# Reading a nanobody interface on an ABM domain, edit by edit

The surface this nanobody covers combines a helical face, a largely hydrophobic patch where helices meet strands, and a loop that offers both an arginine and backbone hydrogen-bonding groups. It belongs to an ABM domain-containing protein from Actinomycetota.

Target sequence: MFMDKVTTTRDAAEDVWRESRLLDDPPDSLLALLSWEEDGQVTTVSVWESAADRGQVAADRMLPLFERGVLGERHGSPHPVETVRIYLRP

Starting nanobody: EVQLVESGGGQVETGGSLRLSCQASGSISGIDFMAWFRQRPGKEREFVATIVIATGRTTYGSSVKGRFTISRDNAKSTVYLQMNSLKPEDTAVYYCYADQFFYNSWGQGTQVTVSS

This is the structural model for those sequences.
């Protein structure tokens, strides 16, 4: 599994969700998406089957927007993630 | 965070070639794709080329397709831009870009000058 943790403004996080359609059409490789506010910023955690699977979603969904010049600045502070363990109750 | 360091810029005559490099360091896991942009004098920054890091899939801007080639060396965390058949219109500051889905990073840029 691959976990990504980033802190951004609320607007930046929601722009990514809207542009990537993670909420509207979640890819099978996206295992969890969590978001909360802390210290006036939004922290978003996404858990994926693999980094390569997220890369494929980025290629399919974000890259076409990027090629059209749609992707704006995304000012975030990524956080190191060493170990990922998930339990979700079925 | 990711740091991007470009190199390989310089001056070259029309018809010449240059190879740009961009080395990524820091929190480089989870880079989904890397790209080159350029900013020509008096113009807005424009897309040049992308490469998907996991698959090697590439895309080019129409003005450079057939002349420029983007490539990667994942072991070195480095992306290259081979620029052939250079024209004065290719004169610009070239920027490296890395996309990590919710976060992106830009390099400082490297100047390419193509003389007549």
């Amino acid at each position: 599994m691959f976990m990504d943790k980033v802190t951004t403004t609320r607007d930046a996080a929601e722009d990514v969700w809207r542009e990537s359609r993670l909420l509207d059409d979640p890819p099978d490789s996206l295992l969890a998406l969590l978001s909360w506010e802390e210290d006036g910023q939004v922290t978003t955690v996404s858990v994926w089957e693999s980094a390569a699977d997220r890369g494929q979603v980025a290629a399919d969904r974000m890259l076409p927007l990027f090629e059209r010049g749609v992707l704006g600045e995304r000012h975030g502070s990524p956080h190191p993630v060493e170990t990922v363990r998930i339990y979700l109750r079925p | 965070e990711v740091q991007l360091v470009e190199s390989g810029g310089g001056q070259v005559e029309t018809g010449g070639s240059l190879r740009l490099s961009c080395q990524a360091s820091g929190s480089i896991s989870g880079i989904d794709f890397m790209a080159w942009f350029r900013q020509r004098p008096g113009k807005e920054r424009e897309f040049v080329a992308t490469i998907v890091i996991a698959t090697g899939r590439t895309t080019y801007g129409s003005s450079v397709k057939g002349r420029f080639t983007i490539s990667r060396d994942n072991a070195k965390s480095t992306v290259y831009l081979q620029m052939n058949s250079l024209k004065p219109e290719d004169t610009a500051v070239y920027y490296c870009y890395a996309d990590q889905f919710f976060y992106n990073s830009w390099g400082q840029g490297t100047q390419v000058t193509v003389s007549s």

Residues are numbered sequentially along each chain, without an antibody numbering scheme. Every structure here is computed rather than measured, as is every verdict on whether an edit strengthens, weakens or maintains binding.

At the start, the binder's CDR1 and CDR2 lie along target residues A52 to E67, while CDR3 reaches the patch around target V16 and the loop around R74. Each design is built on, and compared with, the best one so far, called the template.

## 1. D32S/A35I

What happens when the binder's CDR1 trades an aspartate for serine and an alanine for isoleucine?

Result: Predicted affinity holds about level, and the template stays. Binder D32 forms a salt bridge with target R54 and packs on G55 and A58, whereas serine keeps only G55. Meanwhile, I35 reaches target L63 and F66, where alanine merely grazes F66. A loss and a gain may be cancelling out.

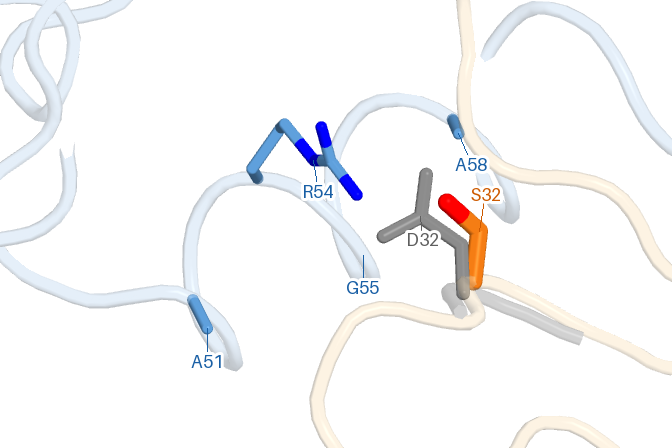
D32S near target R54, G55 and A58, with the old side chain gray, the new one orange and target residues blue. Dashes in these pictures mark polar contacts in a single prediction; only those that persist from model to model count as bonds in the text.

## 2. V52L/A54I

How do two larger aliphatic side chains fare in CDR2?

Result: The pair is predicted to be harmless but no improvement, so neither edit is kept. Binder L52 rests on target A59 just as valine does, and binder I54 adds target A51 to the existing contact with A52. There seems to be room here, with little reward for filling it this way.

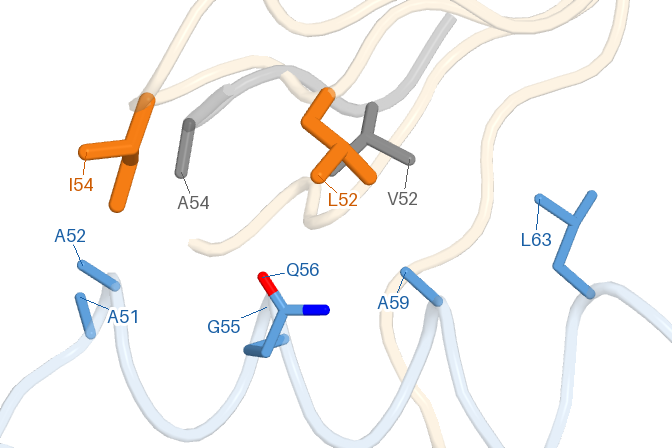
V52L/A54I beside target A51, A52 and A59.

## 3. D32L/F102L

What if leucine replaces both D32 in CDR1 and F102 in CDR3?

Result: This design is predicted to bind far worse and is dropped. It gives up the binder's salt bridge to target R54 and the ring that packs on target V6, V16, W17 and T44. No reliable binding mode emerges, so the blame cannot be divided between the edits.

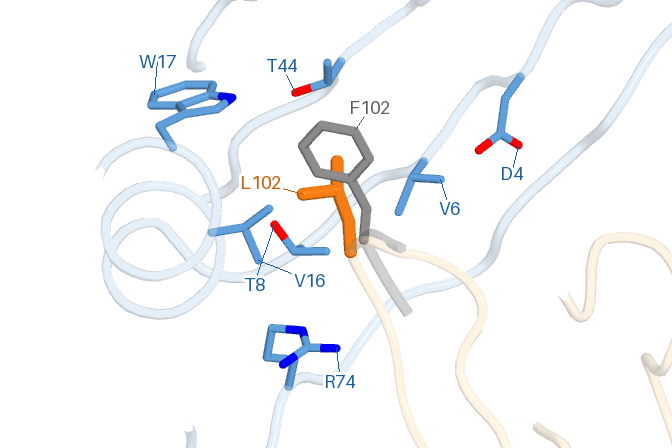
F102L with target V6, V16, W17 and T44.

## 4. F102Y

What does adding one hydroxyl to that CDR3 ring do?

Result: Predicted affinity rises, and this design becomes the template. Binder Y102 keeps the packing on target V6, V16 and W17, though not T44. It adds a hydrogen bond to W17 and a backbone-to-backbone one with target G76. Tyrosine plausibly suits this site because it offers both a broad hydrophobic face and a polar tip.

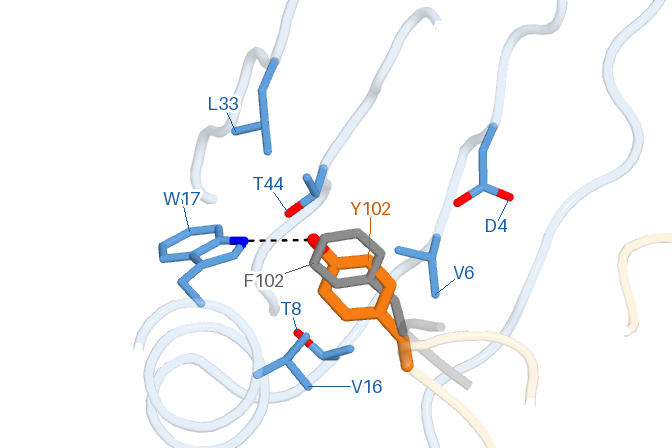
F102Y among target V6, T8, V16 and W17.

## 5. V52I/R57S

How does CDR2 respond to isoleucine at 52 and serine at 57?

Result: The design is predicted to bind better, so both edits join Y102 in the template. Binder I52 spreads across target G55, Q56 and A59, where valine meets only A59. Binder R57 gives up a salt bridge with target D60, and serine makes no lasting contact. Wider packing against the helix may explain the gain, but neither edit is tested alone.

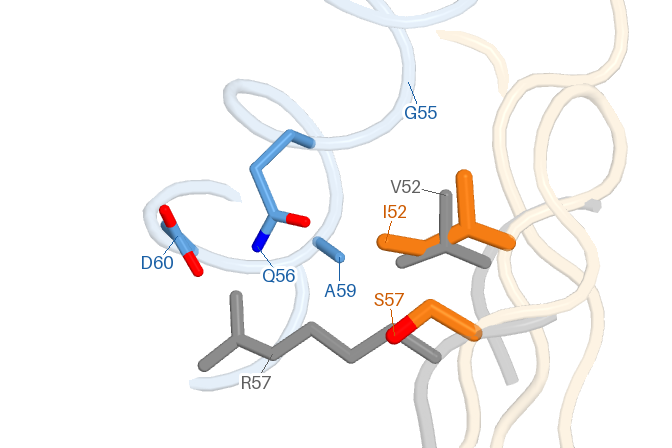
V52I/R57S alongside target G55, Q56, A59 and D60.

## 6. A54F/Y103W

What comes of putting bigger, aromatic side chains at 54 in CDR2 and 103 in CDR3?

Result: Predicted binding is essentially unchanged, as is the template. Binder F54 adds target A51, and binder W103 extends from target H75 and G76 to P78. Elsewhere, binder F37 and F47 lose target E67, and binder Y97 exchanges target F66 for L71. The contacts shift without any evident net benefit.

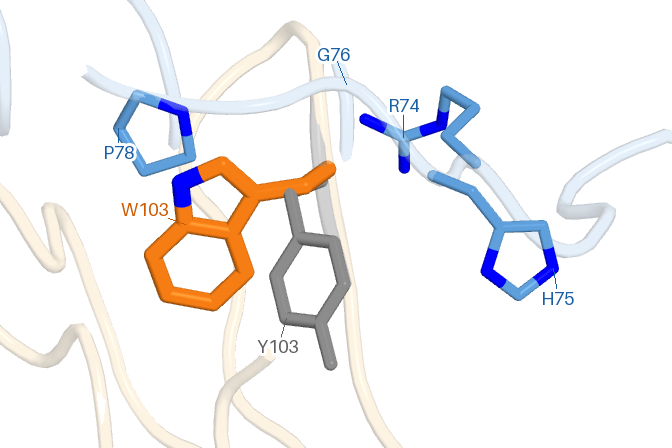
Y103W by target H75, G76 and P78.

## 7. Y102N

How does a small polar amide compare with tyrosine at binder position 102?

Result: A large predicted loss rules it out. Asparagine retains target V6 and the backbone hydrogen bond with G76, but loses the packing on T8, V16 and W17 and the hydrogen bond to W17. Backbone pairing apparently cannot make up for a side chain too short to span the patch.

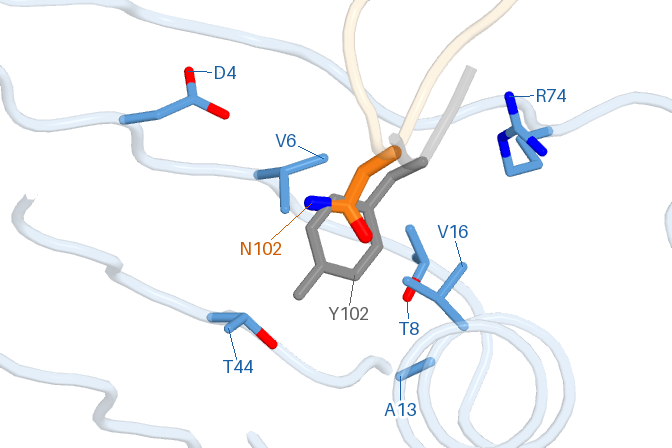
Y102N near target V6, T8 and V16.

## 8. I52D

What happens with a negative charge at position 52 of CDR2?

Result: Predicted affinity falls sharply, and the template keeps isoleucine. That residue lies against target G55, Q56 and A59, while the aspartate variant has no dependable modelled position on the target. A likely reason is that a carboxylate is costly to strip of water where no positive partner awaits it.

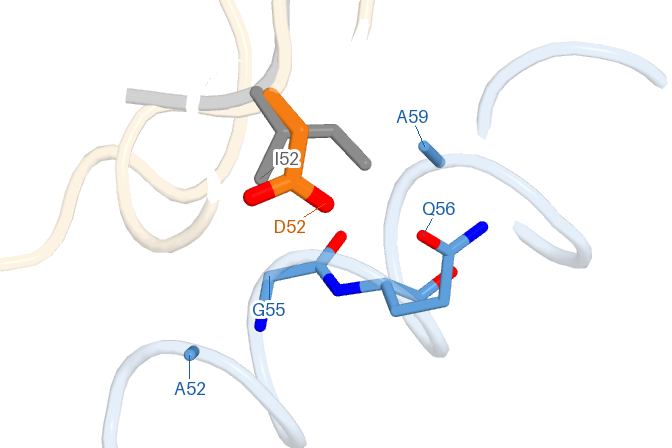
I52D, laid onto the template's pose, with target G55, Q56 and A59.

## 9. F33N/N104G

What follows from shrinking both F33 in CDR1 and N104 in CDR3?

Result: The combination is predicted to be very harmful and is set aside. Binder F33 covers target A58, A59, M62 and L63, while asparagine only brushes the two alanines. Binder N104 hydrogen-bonds to the backbone of target G72 and R74, while glycine hardly reaches R74. Either loss could account for the outcome.

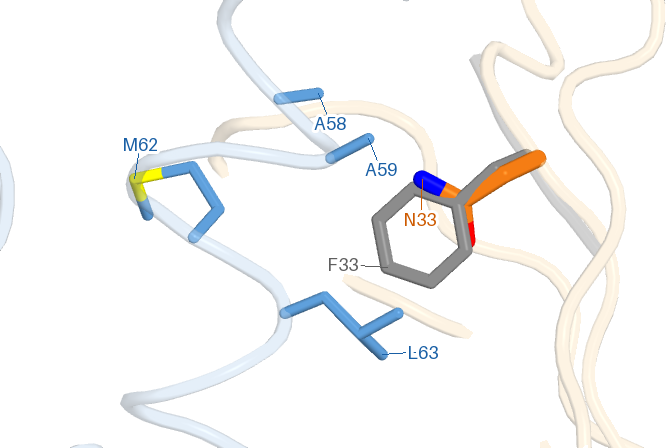
F33N facing target A58, A59, M62 and L63.

## 10. T55W

How does tryptophan fare in place of this CDR2 threonine?

Result: It is predicted to bind much worse, so threonine stays. Both binder residues pack on target A52, and tryptophan even adds a hydrogen bond to its backbone. These contacts do not explain the drop.

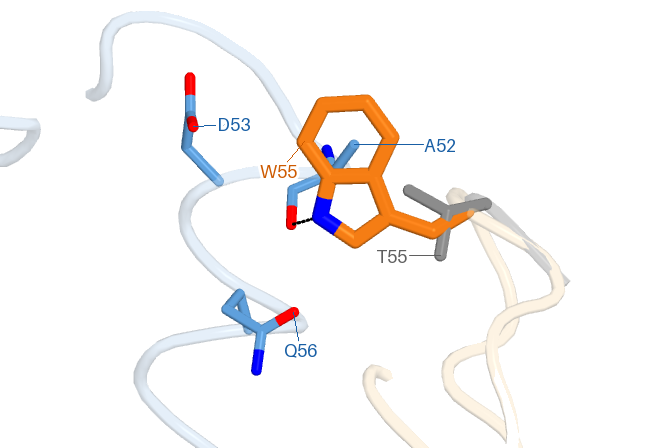
T55W next to target A52, D53 and Q56.

## 11. F33L/Y97P

What if F33 in CDR1 becomes leucine and Y97 in CDR3 becomes proline?

Result: The predicted loss is large, and both edits are discarded. The nanobody docks differently: its L33 leaves the patch around target L63 and just skims F2 and R54. Binder P97 holds no stable contact, whereas tyrosine packs on target F66 and hydrogen-bonds to R74. Proline might also distort the base of CDR3, but the two effects are not separated.

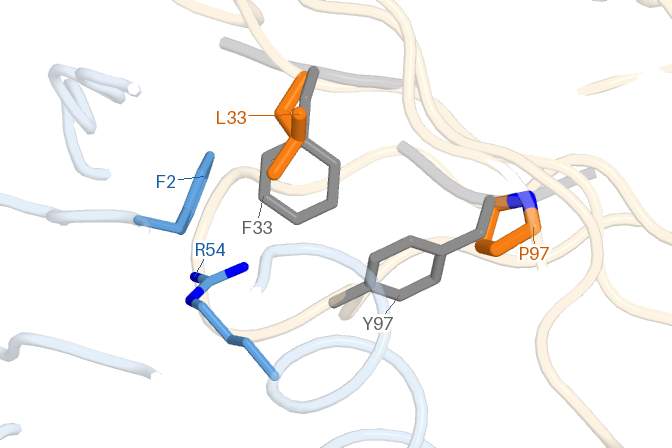
F33L/Y97P, with the old binder laid onto the new pose and target F2 and R54 drawn.

## 12. S29W/N104Q

What do a tryptophan in CDR1 and a longer amide in CDR3 bring?

Result: Predicted binding weakens greatly, leaving the template in place. Binder W29 finds target P80, where serine has no regular partner. Binder Q104 still packs on target E73 and R74 but loses the hydrogen bonds to the G72 and R74 backbone. One extra methylene may misplace the amide, although W29 could also be responsible.

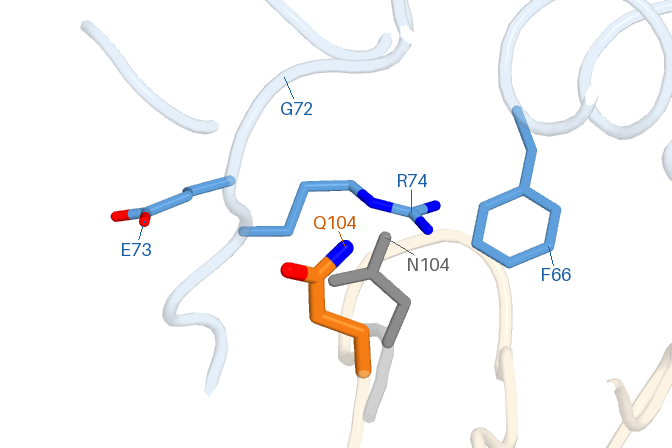
Target G72, E73 and R74 around N104Q.

## 13. S29A/Y97E

How does the binder do with alanine at 29 in CDR1 and glutamate at 97 in CDR3?

Result: This design is predicted to bind worse and is not kept. Neither version of binder residue 29 consistently meets the target, which casts suspicion on 97. Binder E97 still touches target F66 but loses tyrosine's hydrogen bond to R74 and forms no salt bridge in its place.

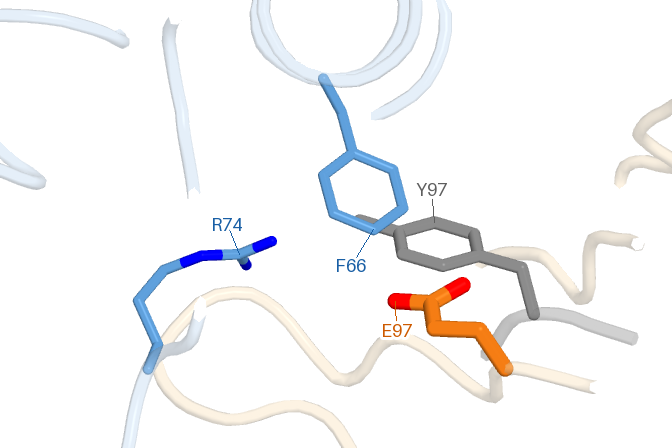
Y97E with target F66 and R74.

## 14. N104D

What changes when this CDR3 amide becomes a similarly sized acid?

Result: Predicted affinity drops steeply, so asparagine remains. Binder D104 gains a salt bridge with target R74 and keeps the bonds to its backbone, but loses the hydrogen bond to G72 and the packing on E73. Unlike asparagine, a carboxylate cannot donate a hydrogen bond to a backbone carbonyl, and it may also be repelled by target E73.

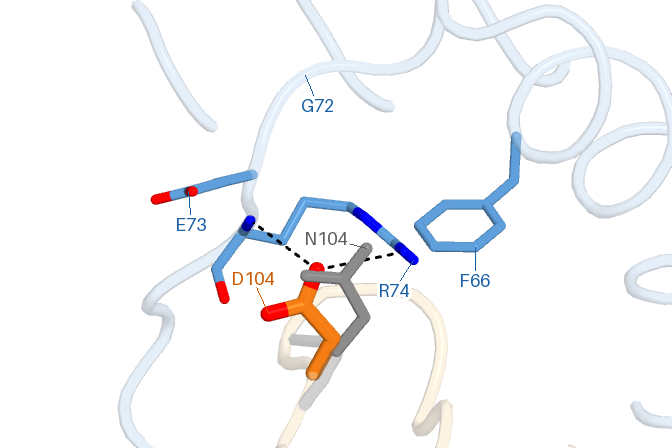
N104D beside target G72, E73 and R74.

## 15. Y102K

How does lysine do at position 102 of CDR3?

Result: The edit is predicted to be severely harmful and is rejected. No convincing complex is modelled. Lysine probably fails to replace the flat ring against target V6, T8, V16 and W17, and it brings a charge to a mostly hydrophobic site.

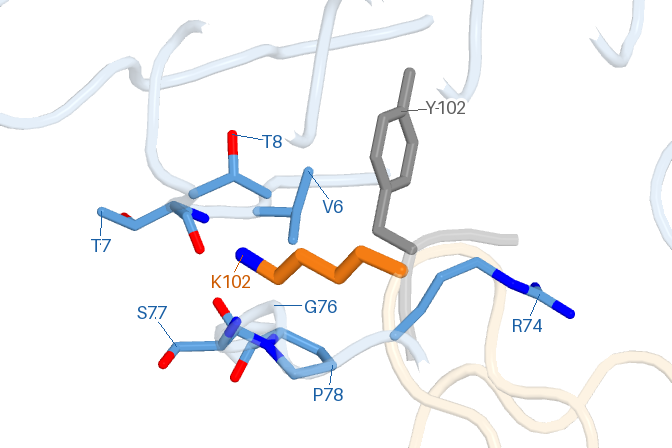
Y102K, laid onto the template's pose, near target V6, T8 and G76.

## 16. Y97R/Y103W

What happens when CDR3 takes arginine at 97 and tryptophan at 103?

Result: A predicted loss means the template stands. Binder R97 keeps target F66 and forms a salt bridge with E73, but it replaces the hydrogen bond to target R74 with a close approach of like charges. Binder W103 exchanges target H75 for P78. Since W103 appears in design 6 without a net penalty, arginine is the likelier cause.

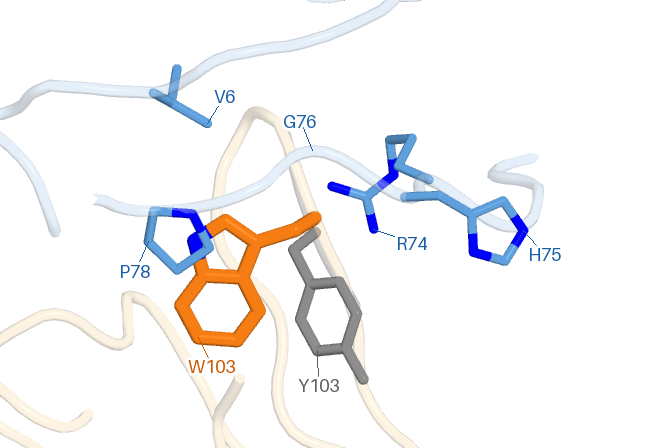
Y103W near target R74, H75, G76 and P78.

## What this target wants

The best design overall is design 5, carrying V52I/R57S/F102Y. It is predicted to bind far better than the starting nanobody, with a confidently modelled interface.

Final nanobody: EVQLVESGGGQVETGGSLRLSCQASGSISGIDFMAWFRQRPGKEREFVATIIIATGSTTYGSSVKGRFTISRDNAKSTVYLQMNSLKPEDTAVYYCYADQFYYNSWGQGTQVTVSS

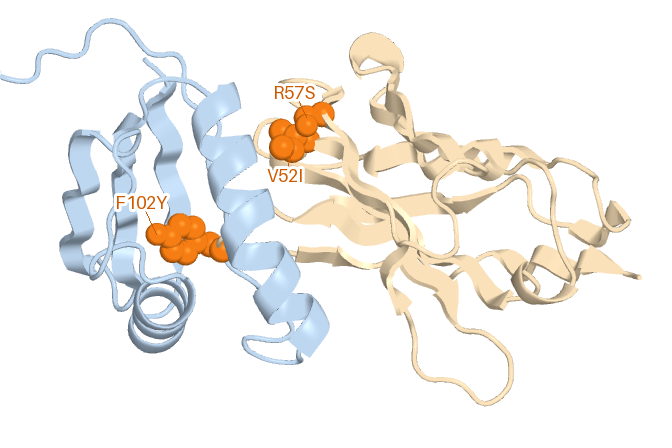
The final complex, with the target pale blue, the binder pale orange and the side chains that differ from the start as orange spheres.

In CDR3, the predictions favor tyrosine at 102, packing on target V6, T8, V16 and W17 and hydrogen-bonding to W17. Next to it, binder F101, which is never edited, nestles among target V16, L22, W48 and M62. Along the target's R74 loop, the favored binder residues are asparagine at 104 for backbone hydrogen bonds and tyrosine at 97 to bridge target F66 and R74. Binder D99, also unedited, supplies a salt bridge to R74.

On the helical face, the predictions favor hydrophobic coverage: binder I52, in combination with S57, over target G55, Q56 and A59, and binder F33 over A58 to L63, though F33 is only changed in paired edits. The binder's framework aromatics F37, F47 and W106 extend this coverage across target L63, F66 and E67.

The predictions argue against charge at binder positions 52, 102 and 104, and probably 97, as well as a small polar residue at 102 and tryptophan at 55. Extra bulk at 54 and 103 looks tolerated but unrewarded, and a new salt bridge is no guarantee of a predicted gain.